Designing a Minibinder Against a Cohnella Rieske Protein

A valine stands out among acidic neighbours on a long loop of our target, the Rieske (2Fe-2S) protein from Cohnella. The site also includes aromatic loop residues and charged strands, and the binder facing it has 70 residues and three helices.

Target sequence: MKQVVCSSDDLVPGQKRAVQIGLRSVVLVRMNSGEYCALLNVCPHQGARLSDGELTGTTLPADVGEYVFGRENEVLRCPWHRWEFDVTSGNALFNDRRACVKRYEVTVEEGNVVIHY

Starting binder: NKKLEKKYDLLKRAVIRHFYIAYKEKKYSKKERKKILKAFYKKFGKGRSFEEYEKSVIREFERQTGIFLQ

The predicted pose of the binder on its target:
Amino acid sequence: MKQVVCSSDDLVPGQKRAVQIGLRSVVLVRMNSGEYCALLNVCPHQGARLSDGELTGTTLPADVGEYVFGRENEVLRCPWHRWEFDVTSGNALFNDRRACVKRYEVTVEEGNVVIHY
Amino acid sequence: NKKLEKKYDLLKRAVIRHFYIAYKEKKYSKKERKKILKAFYKKFGKGRSFEEYEKSVIREFERQTGIFLQ
């Protein structure tokens, strides 16, 4: 199944939007690369709407007392308990339980963003 | 102040990364935790006691990772 959800220029890089796919809410993300990702709009922890969270980056390896920040607009942070999800895989970062969010394939077809489900 | 809150959030996330790495590498201990916290506290702990800072970081680590520290 597939559904056109918007024009390919409706989101600028760094924006996210909740969209309806059948009976499910999905969060569509446009990364700084210009590529789209889509995740189920439900945090697996307690069911928060991920679209209400922050599209952000995450910390990268650094020496103790220092920090490096990167991957801006590739990490979706849940608004309730700040679980961080890699938008490209749906996997939680820094989560011993290997929590994940369902990922949907996204294509751009004839100038439209298409979600496959 | 939102700018200060954002800075503290980024620093807390950095400490959480170090806790997580220490935990996954089986090097985590209360001693290692204090060492990491002290390294960041000198740069960022102004306006809060070390104990309040430590409690805040541990609470956030457990919330964000699902790992409960001993």
């Amino acid at each position: 199944m597939k559904q056109v959800v918007c024009s390919s220029d409706d989101l600028v890089p760094g924006q996210k939007r909740a969209v309806q796919i059948g009976l499910r809410s999905v969060v569509l993300v446009r990364m700084n690369s210009g590529e789209y990702c889509a995740l189920l709009n439900v945090c697996p922890h307690q069911g928060a709407r991920l679209s209400d969270g922050e599209l952000t980056g995450t910390t990268l390896p650094a020496d103790v007392g220092e920090y490096v920040f990167g991957r801006e607009n590739e990490v979706l942070r849940c608004p309730w308990h700040r679980w961080e999800f890699d938008v490209t895989s749906g996997n939680a970062l820094f989560n011993d339980r290997r929590a994940c969010v369902k990922r949907y394939e996204v294509t751009v077809e004839e100038g439209n963003v298409v979600i496959h489900y | 102040n939102k700018k200060l809150e954002k800075k503290y959030d980024l620093l807390k996330r950095a400490v959480i990364r170090h806790f997580y790495i220490a935990y996954k590498e089986k090097k985590y201990s209360k001693k290692e935790r204090k060492k990491i916290l002290k390294a960041f506290y000198k740069k960022f702990g102004k306006g809060r006691s070390f104990e309040e800072y430590e409690k805040s970081v541990i609470r956030e680590f457990e919330r964000q990772t699902g790992i409960f520290l001993q």

Every structure and outcome here is a computed prediction, with nothing measured experimentally. Replacements are always in the binder, and each mutant is compared with the parent sequence, the best design so far, which changes only where stated.

Problem. Binder Phe40, on helix 2, rests against target Val64, Gly65 and Glu66. What does adding a hydroxyl through F40Y do?

Solution. The mutant is predicted to bind better and becomes the parent sequence. Tyrosine keeps the packing and hydrogen-bonds to the target backbone at Asp63, Gly65 and Glu66. It probably suits this loop because the backbone has polar groups available.

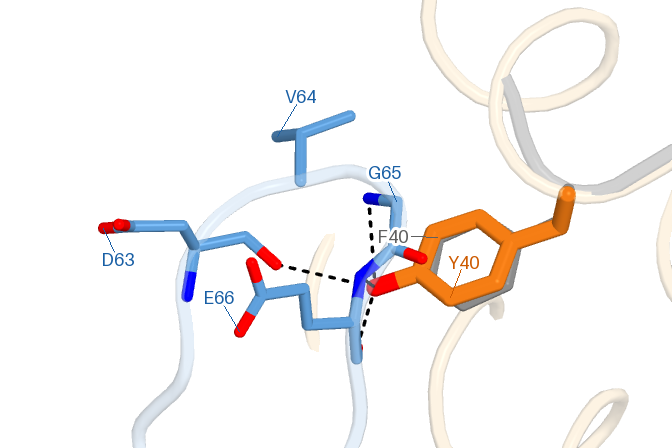
F40Y, with the old side chain gray, the new one orange, and target Asp63, Val64, Gly65 and Glu66 blue. Throughout, dashed lines are the polar contacts of just the one model drawn; the text follows the consensus of the predictions, so the two can differ.

Problem. Binder Glu60, on helix 3, forms a salt bridge with target Arg82. Does removing its charge with E60Q matter?

Solution. The replacement is predicted to be neutral. Glutamine lies against target Arg82 and hydrogen-bonds to the His81 backbone, perhaps compensating for the bridge.

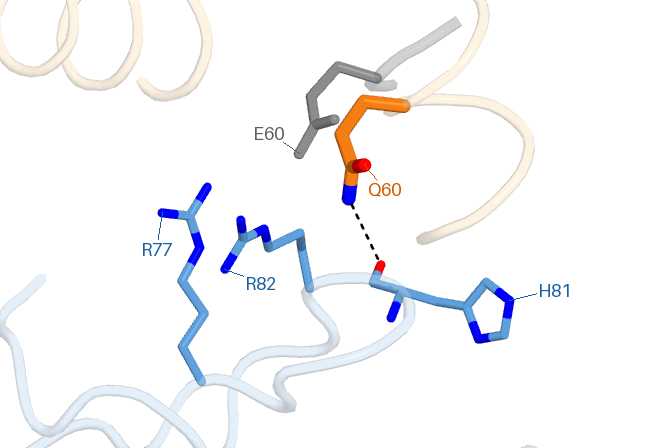
E60Q beside target Arg77, His81 and Arg82.

Problem. Binder Tyr40 hydrogen-bonds to the valine's loop, while binder Arg63, on helix 3, contacts target His81 and Trp83. What follows from Y40F with R63S?

Solution. This mutant underperforms in silico. Phenylalanine loses the loop hydrogen bonds, and serine loses the packing against target His81. The earlier F40Y result implicates the hydroxyl, though serine may contribute.

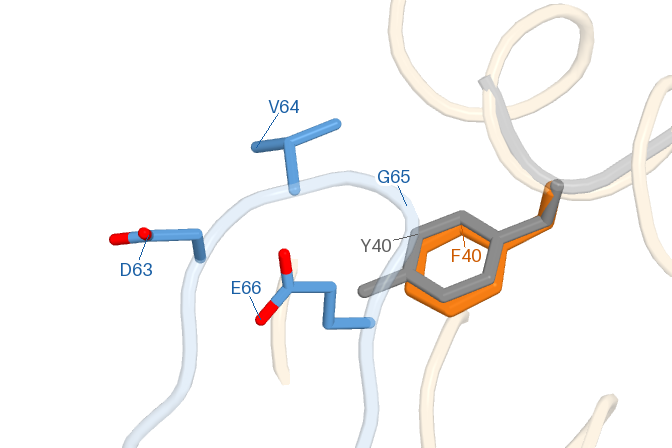
Y40F beside target Asp63, Val64, Gly65 and Glu66.

Problem. Binder Gln64 touches target Arg82 and hydrogen-bonds to Glu84, next to binder Arg63 on target His81. How does R63S fare with Q64R?

Solution. Together they are predicted to be harmless. Serine makes little contact, while the new arginine forms a salt bridge with target Glu84 but approaches the positive Arg77. Gains and losses may cancel.

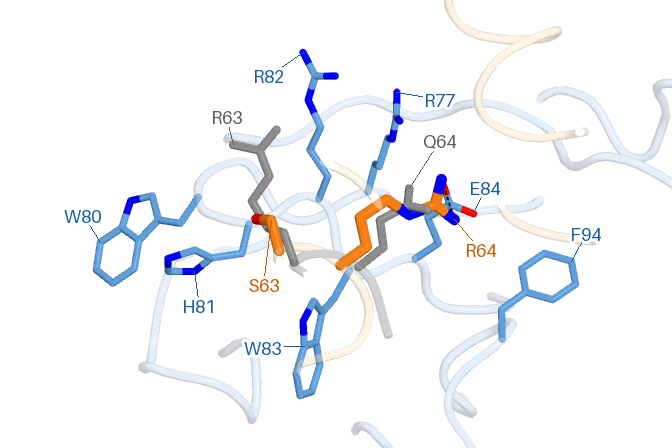
Q64R and R63S near target Arg77, His81, Arg82, Trp83 and Glu84.

Problem. Binder Tyr20, on helix 1, contacts target Phe94 and Asn95, and binder Lys43, on helix 2, grazes target Gly65. What about Y20M with K43Q?

Solution. Predicted binding is about the same. Methionine largely gives up tyrosine's contacts, while glutamine hydrogen-bonds to the target's Gly65 backbone, possibly offsetting that loss.

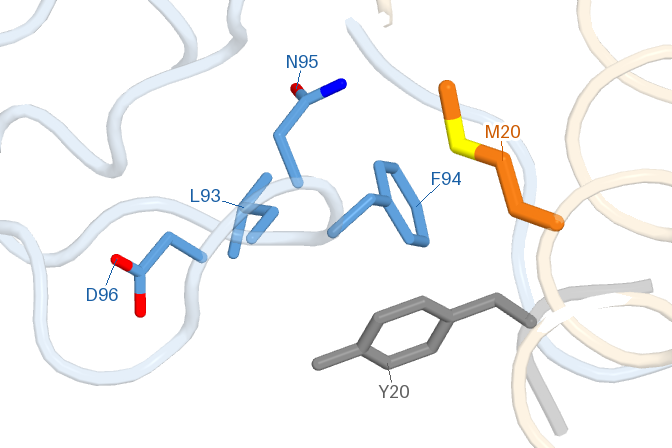
Y20M beside target Leu93, Phe94, Asn95 and Asp96.

Problem. Binder His18, on helix 1, hydrogen-bonds to the target's Ala62 backbone and leans on Val64, which binder Ile36 just brushes. What do H18V and I36V do?

Solution. They are predicted to destabilize the complex greatly. Binder Val36 meets target Val64, but binder Val18 hardly reaches it and loses the hydrogen bond. Position 18 may need more length and polarity, although neither replacement is isolated.

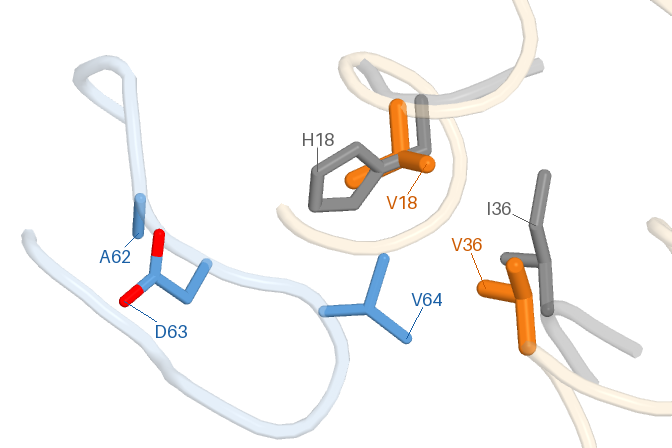
H18V and I36V near target Ala62, Asp63 and Val64.

Problem. Binder Leu10, on helix 1, sits against target Tyr67 and Phe69, and binder His18 against target Ala62 and Val64. How does L10V with H18R compare?

Solution. The mutant is predicted to bind worse. Valine still touches both rings, while arginine keeps the hydrogen bond to target Ala62 but leaves Val64. Poorer packing at either position could be responsible.

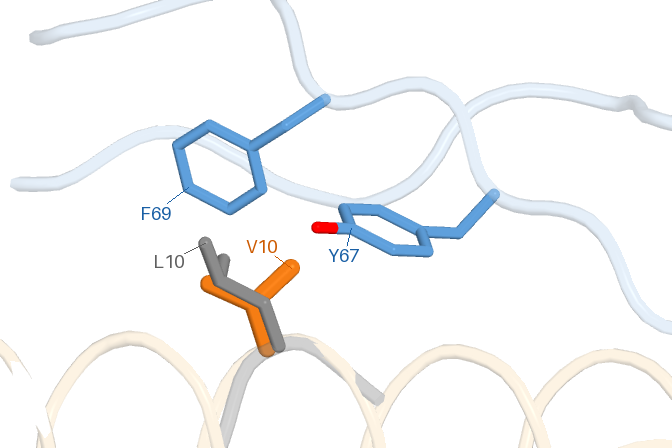
L10V beside target Tyr67 and Phe69.

Problem. Binder Arg13, on helix 1, pairs with target Glu84 and hydrogen-bonds to the Gly57 backbone, close to the positive Arg77. What happens with R13Q?

Solution. It is predicted to be strongly deleterious. Glutamine touches target Thr59 and hydrogen-bonds to Glu84, but the salt bridge and backbone bond vanish. These apparently outweigh any repulsion between the arginines.

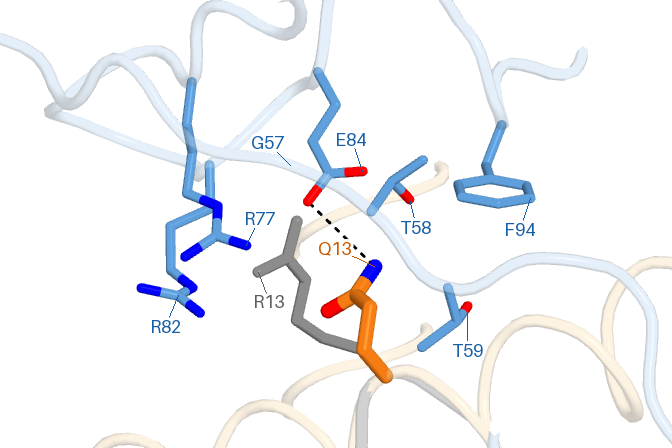
R13Q among target Gly57, Thr59, Arg77 and Glu84.

Problem. Binder Glu62, on helix 3, has no lasting contact with the target. Does reversing its charge with E62K register?

Solution. The reversal is predicted to be neutral. Lysine finds no steady partner either, which likely explains why.

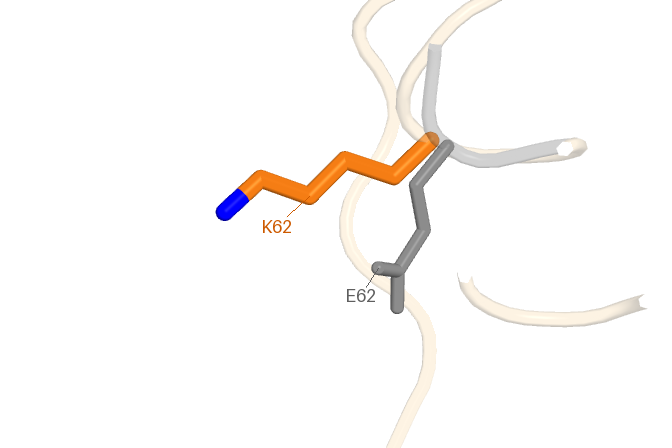
E62K, with no target residue near enough to draw.

Problem. Binder Ala39, on helix 2, touches target Val64. What comes of removing its methyl group with A39G?

Solution. The replacement is predicted to be harmless. Glycine only skims target Val64 and Gly65, suggesting that the methyl contributes little.

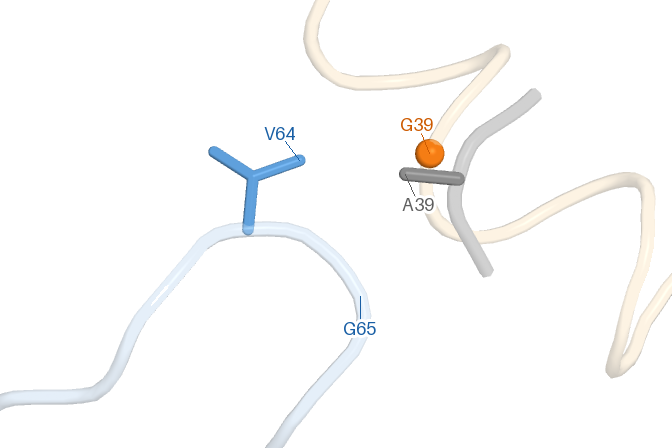
A39G beside target Val64 and Gly65.

Problem. Binder Leu10 contacts target Tyr67 and Phe69, whereas binder Phe44, on helix 2, has no regular target partner. What do you expect from L10I with F44H?

Solution. This mutant outperforms in silico and becomes the parent sequence. Isoleucine touches the same rings, histidine stays unengaged, and binder Ile36 settles against target Val64. The contacts do not clearly explain the gain or assign it to either replacement.

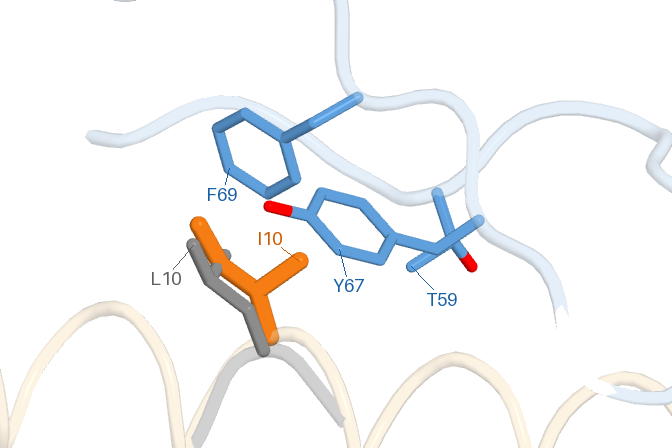
L10I beside target Thr59, Tyr67 and Phe69.

Problem. Binder His18 contacts target Ala62 and Val64, and binder Gln64 hydrogen-bonds to target Glu84. What is the effect of H18Q with Q64R?

Solution. The pair is predicted to stabilize the complex, and both enter the parent sequence. Glutamine preserves histidine's contacts, and arginine lies along target Arg82 despite their like charges. Elsewhere, binder Tyr23 gains a hydrogen bond to target Asp96. The benefit may come from such adjustments, and neither replacement can take sole credit.

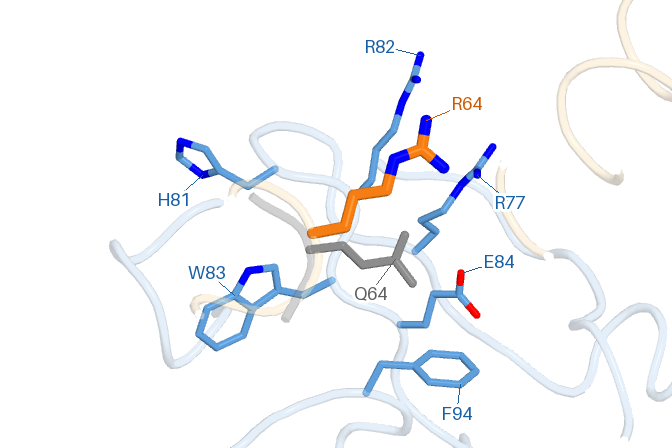
Q64R near target Arg77, Arg82 and Glu84.

Problem. Binder Arg13 now bonds with target Thr56, Gly57 and Glu84, while binder Tyr20 contacts target Phe94 and Asn95. How do R13H and Y20L fare?

Solution. The mutant is predicted to bind far worse. Histidine hydrogen-bonds to target Thr58, Thr59 and Glu84 without a salt bridge, and leucine keeps only target Phe94. Both losses may count.

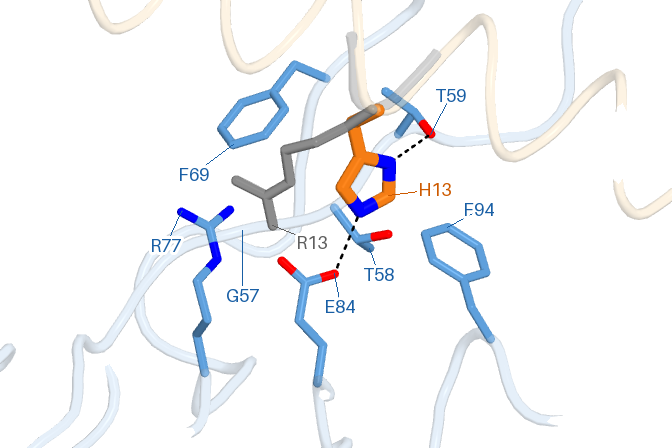
R13H among target Gly57, Thr58, Thr59 and Glu84.

Problem. Binder Arg13 spans target Thr56, Gly57, Phe69 and Glu84. What does a short amide, R13N, do here?

Solution. It is predicted to be harmful. Asparagine hydrogen-bonds to target Thr58, Thr59 and Glu84, but these bonds seem a poor substitute for arginine's charge and reach.

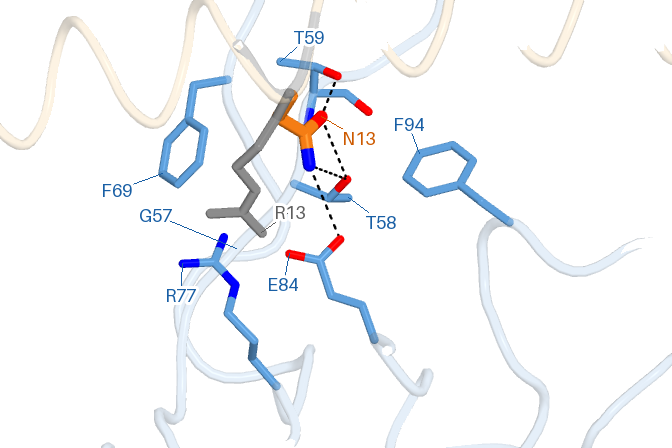
R13N among target Gly57, Thr58, Thr59 and Glu84.

Problem. Binder Arg17, on helix 1, lies across target Thr59, Leu60, Pro61 and Phe94, hydrogen-bonding to the Thr59 backbone. How does the nonpolar R17M compare?

Solution. It underperforms by a wide margin in silico. Methionine retains only target Phe94, so arginine probably serves both as a long packing surface and as a hydrogen-bond donor.

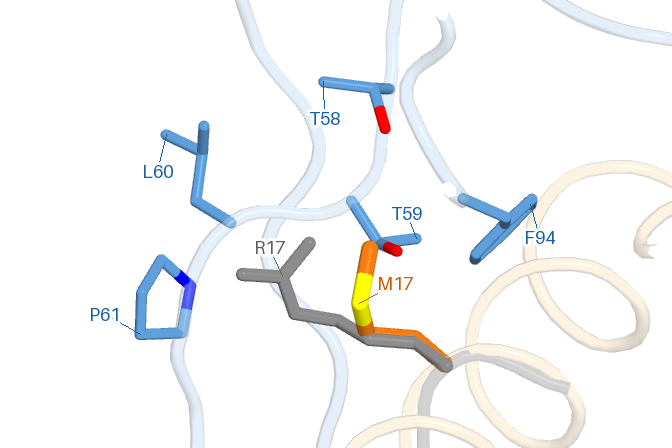
R17M beside target Thr59, Leu60, Pro61 and Phe94.

Problem. Binder Tyr40 covers target Val64 and hydrogen-bonds to the backbone of Gly65 and Glu66. What if Y40N supplies a different polar group?

Solution. The mutant is predicted to bind much worse. Asparagine scarcely meets target Val64 and Gly65, and appears too short to provide either the packing or the hydrogen bonds.

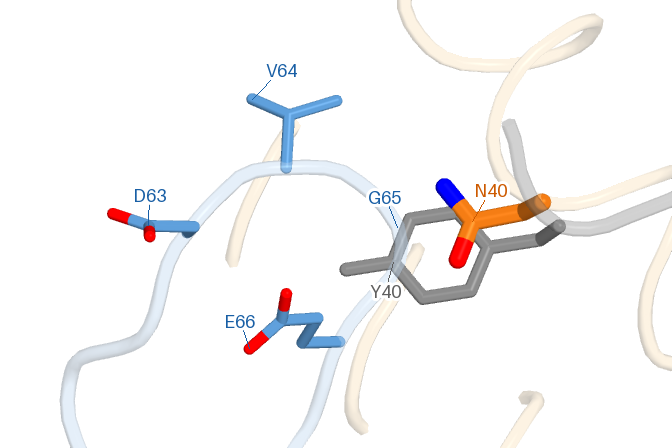
Y40N beside target Asp63, Val64, Gly65 and Glu66.

Problem. Binder Asp9, on helix 1, forms a salt bridge with target Arg77, and binder Ala39 touches target Val64. What results from D9R with A39G?

Solution. The combination is predicted to be deleterious. Arginine finds no stable partner, and glycine makes only glancing contact. Since A39G alone is neutral in an earlier parent sequence, the lost bridge is the likelier cause.

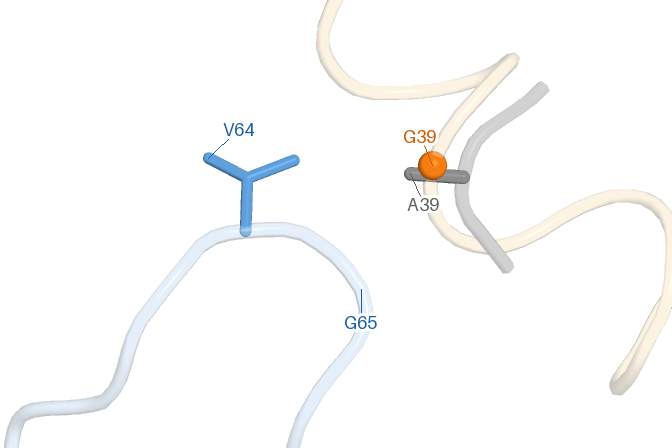
A39G near target Val64 and Gly65.

Problem. Binder Arg63 hydrogen-bonds to the target's Trp80 backbone and contacts His81 and Trp83. Does R63K make a difference?

Solution. Lysine is predicted to be neutral. It keeps the contacts with target His81 and Trp83, so the missing Trp80 bond looks dispensable.

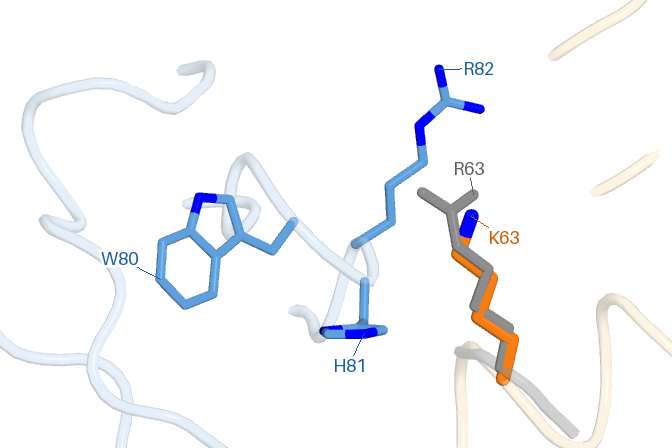
R63K beside target Trp80, His81 and Arg82.

Problem. Binder Arg13 pairs with target Glu84, and binder Arg64 rests on target Arg82, both near target Arg77. What happens when R13H and R64M thin out this positive cluster?

Solution. The pair is predicted to destabilize the complex. Methionine fits against target Arg82 and Glu84, while histidine hydrogen-bonds to target Thr58, Thr59 and Glu84. Any relief from repulsion seemingly fails to repay the lost salt bridge.

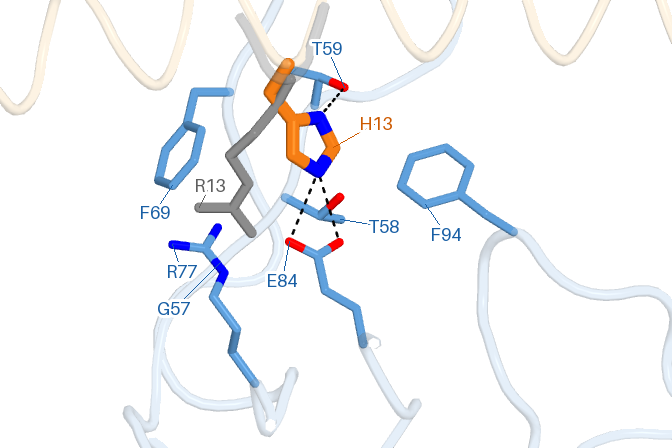
R13H near target Thr58, Thr59, Arg77 and Glu84.

The best design overall carries L10I, H18Q, F40Y, F44H and Q64R. It is predicted to bind far better than the starting binder, with a confidently modelled interface.

Final binder: NKKLEKKYDILKRAVIRQFYIAYKEKKYSKKERKKILKAYYKKHGKGRSFEEYEKSVIREFERRTGIFLQ

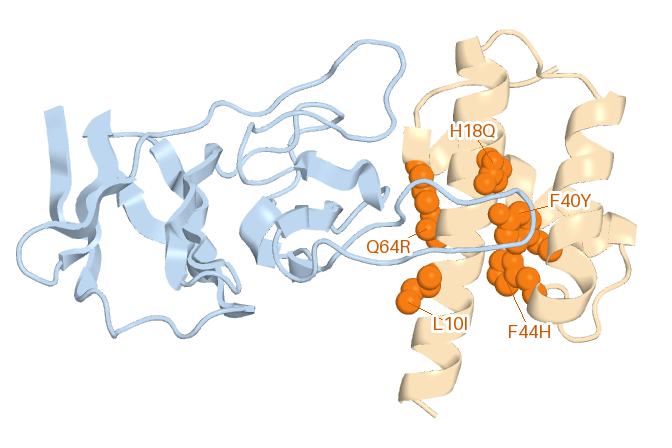
The whole final complex, with the target pale blue, the binder pale orange and side chains that differ from the start as orange spheres.

So what does this target want? The predictions favor long side chains that both pack against its loops and hydrogen-bond to their backbone. Binder Arg13 reaches target Gly57 while pairing with Glu84, binder Arg17 follows target Thr59 through Pro61, and binder Tyr40 covers target Val64 through Glu66.

Less directly, paired replacements favor glutamine or histidine at binder position 18 for target Ala62 and Val64, isoleucine or leucine at position 10 for target Tyr67 and Phe69, and an acid at position 9 for target Arg77. Binder positions 39, 60, 62 and 63 tolerate the single replacements tried. The predictions argue against giving up either arginine at binder positions 13 and 17, even for new hydrogen bonds at 13, and against removing the hydroxyl or ring at position 40.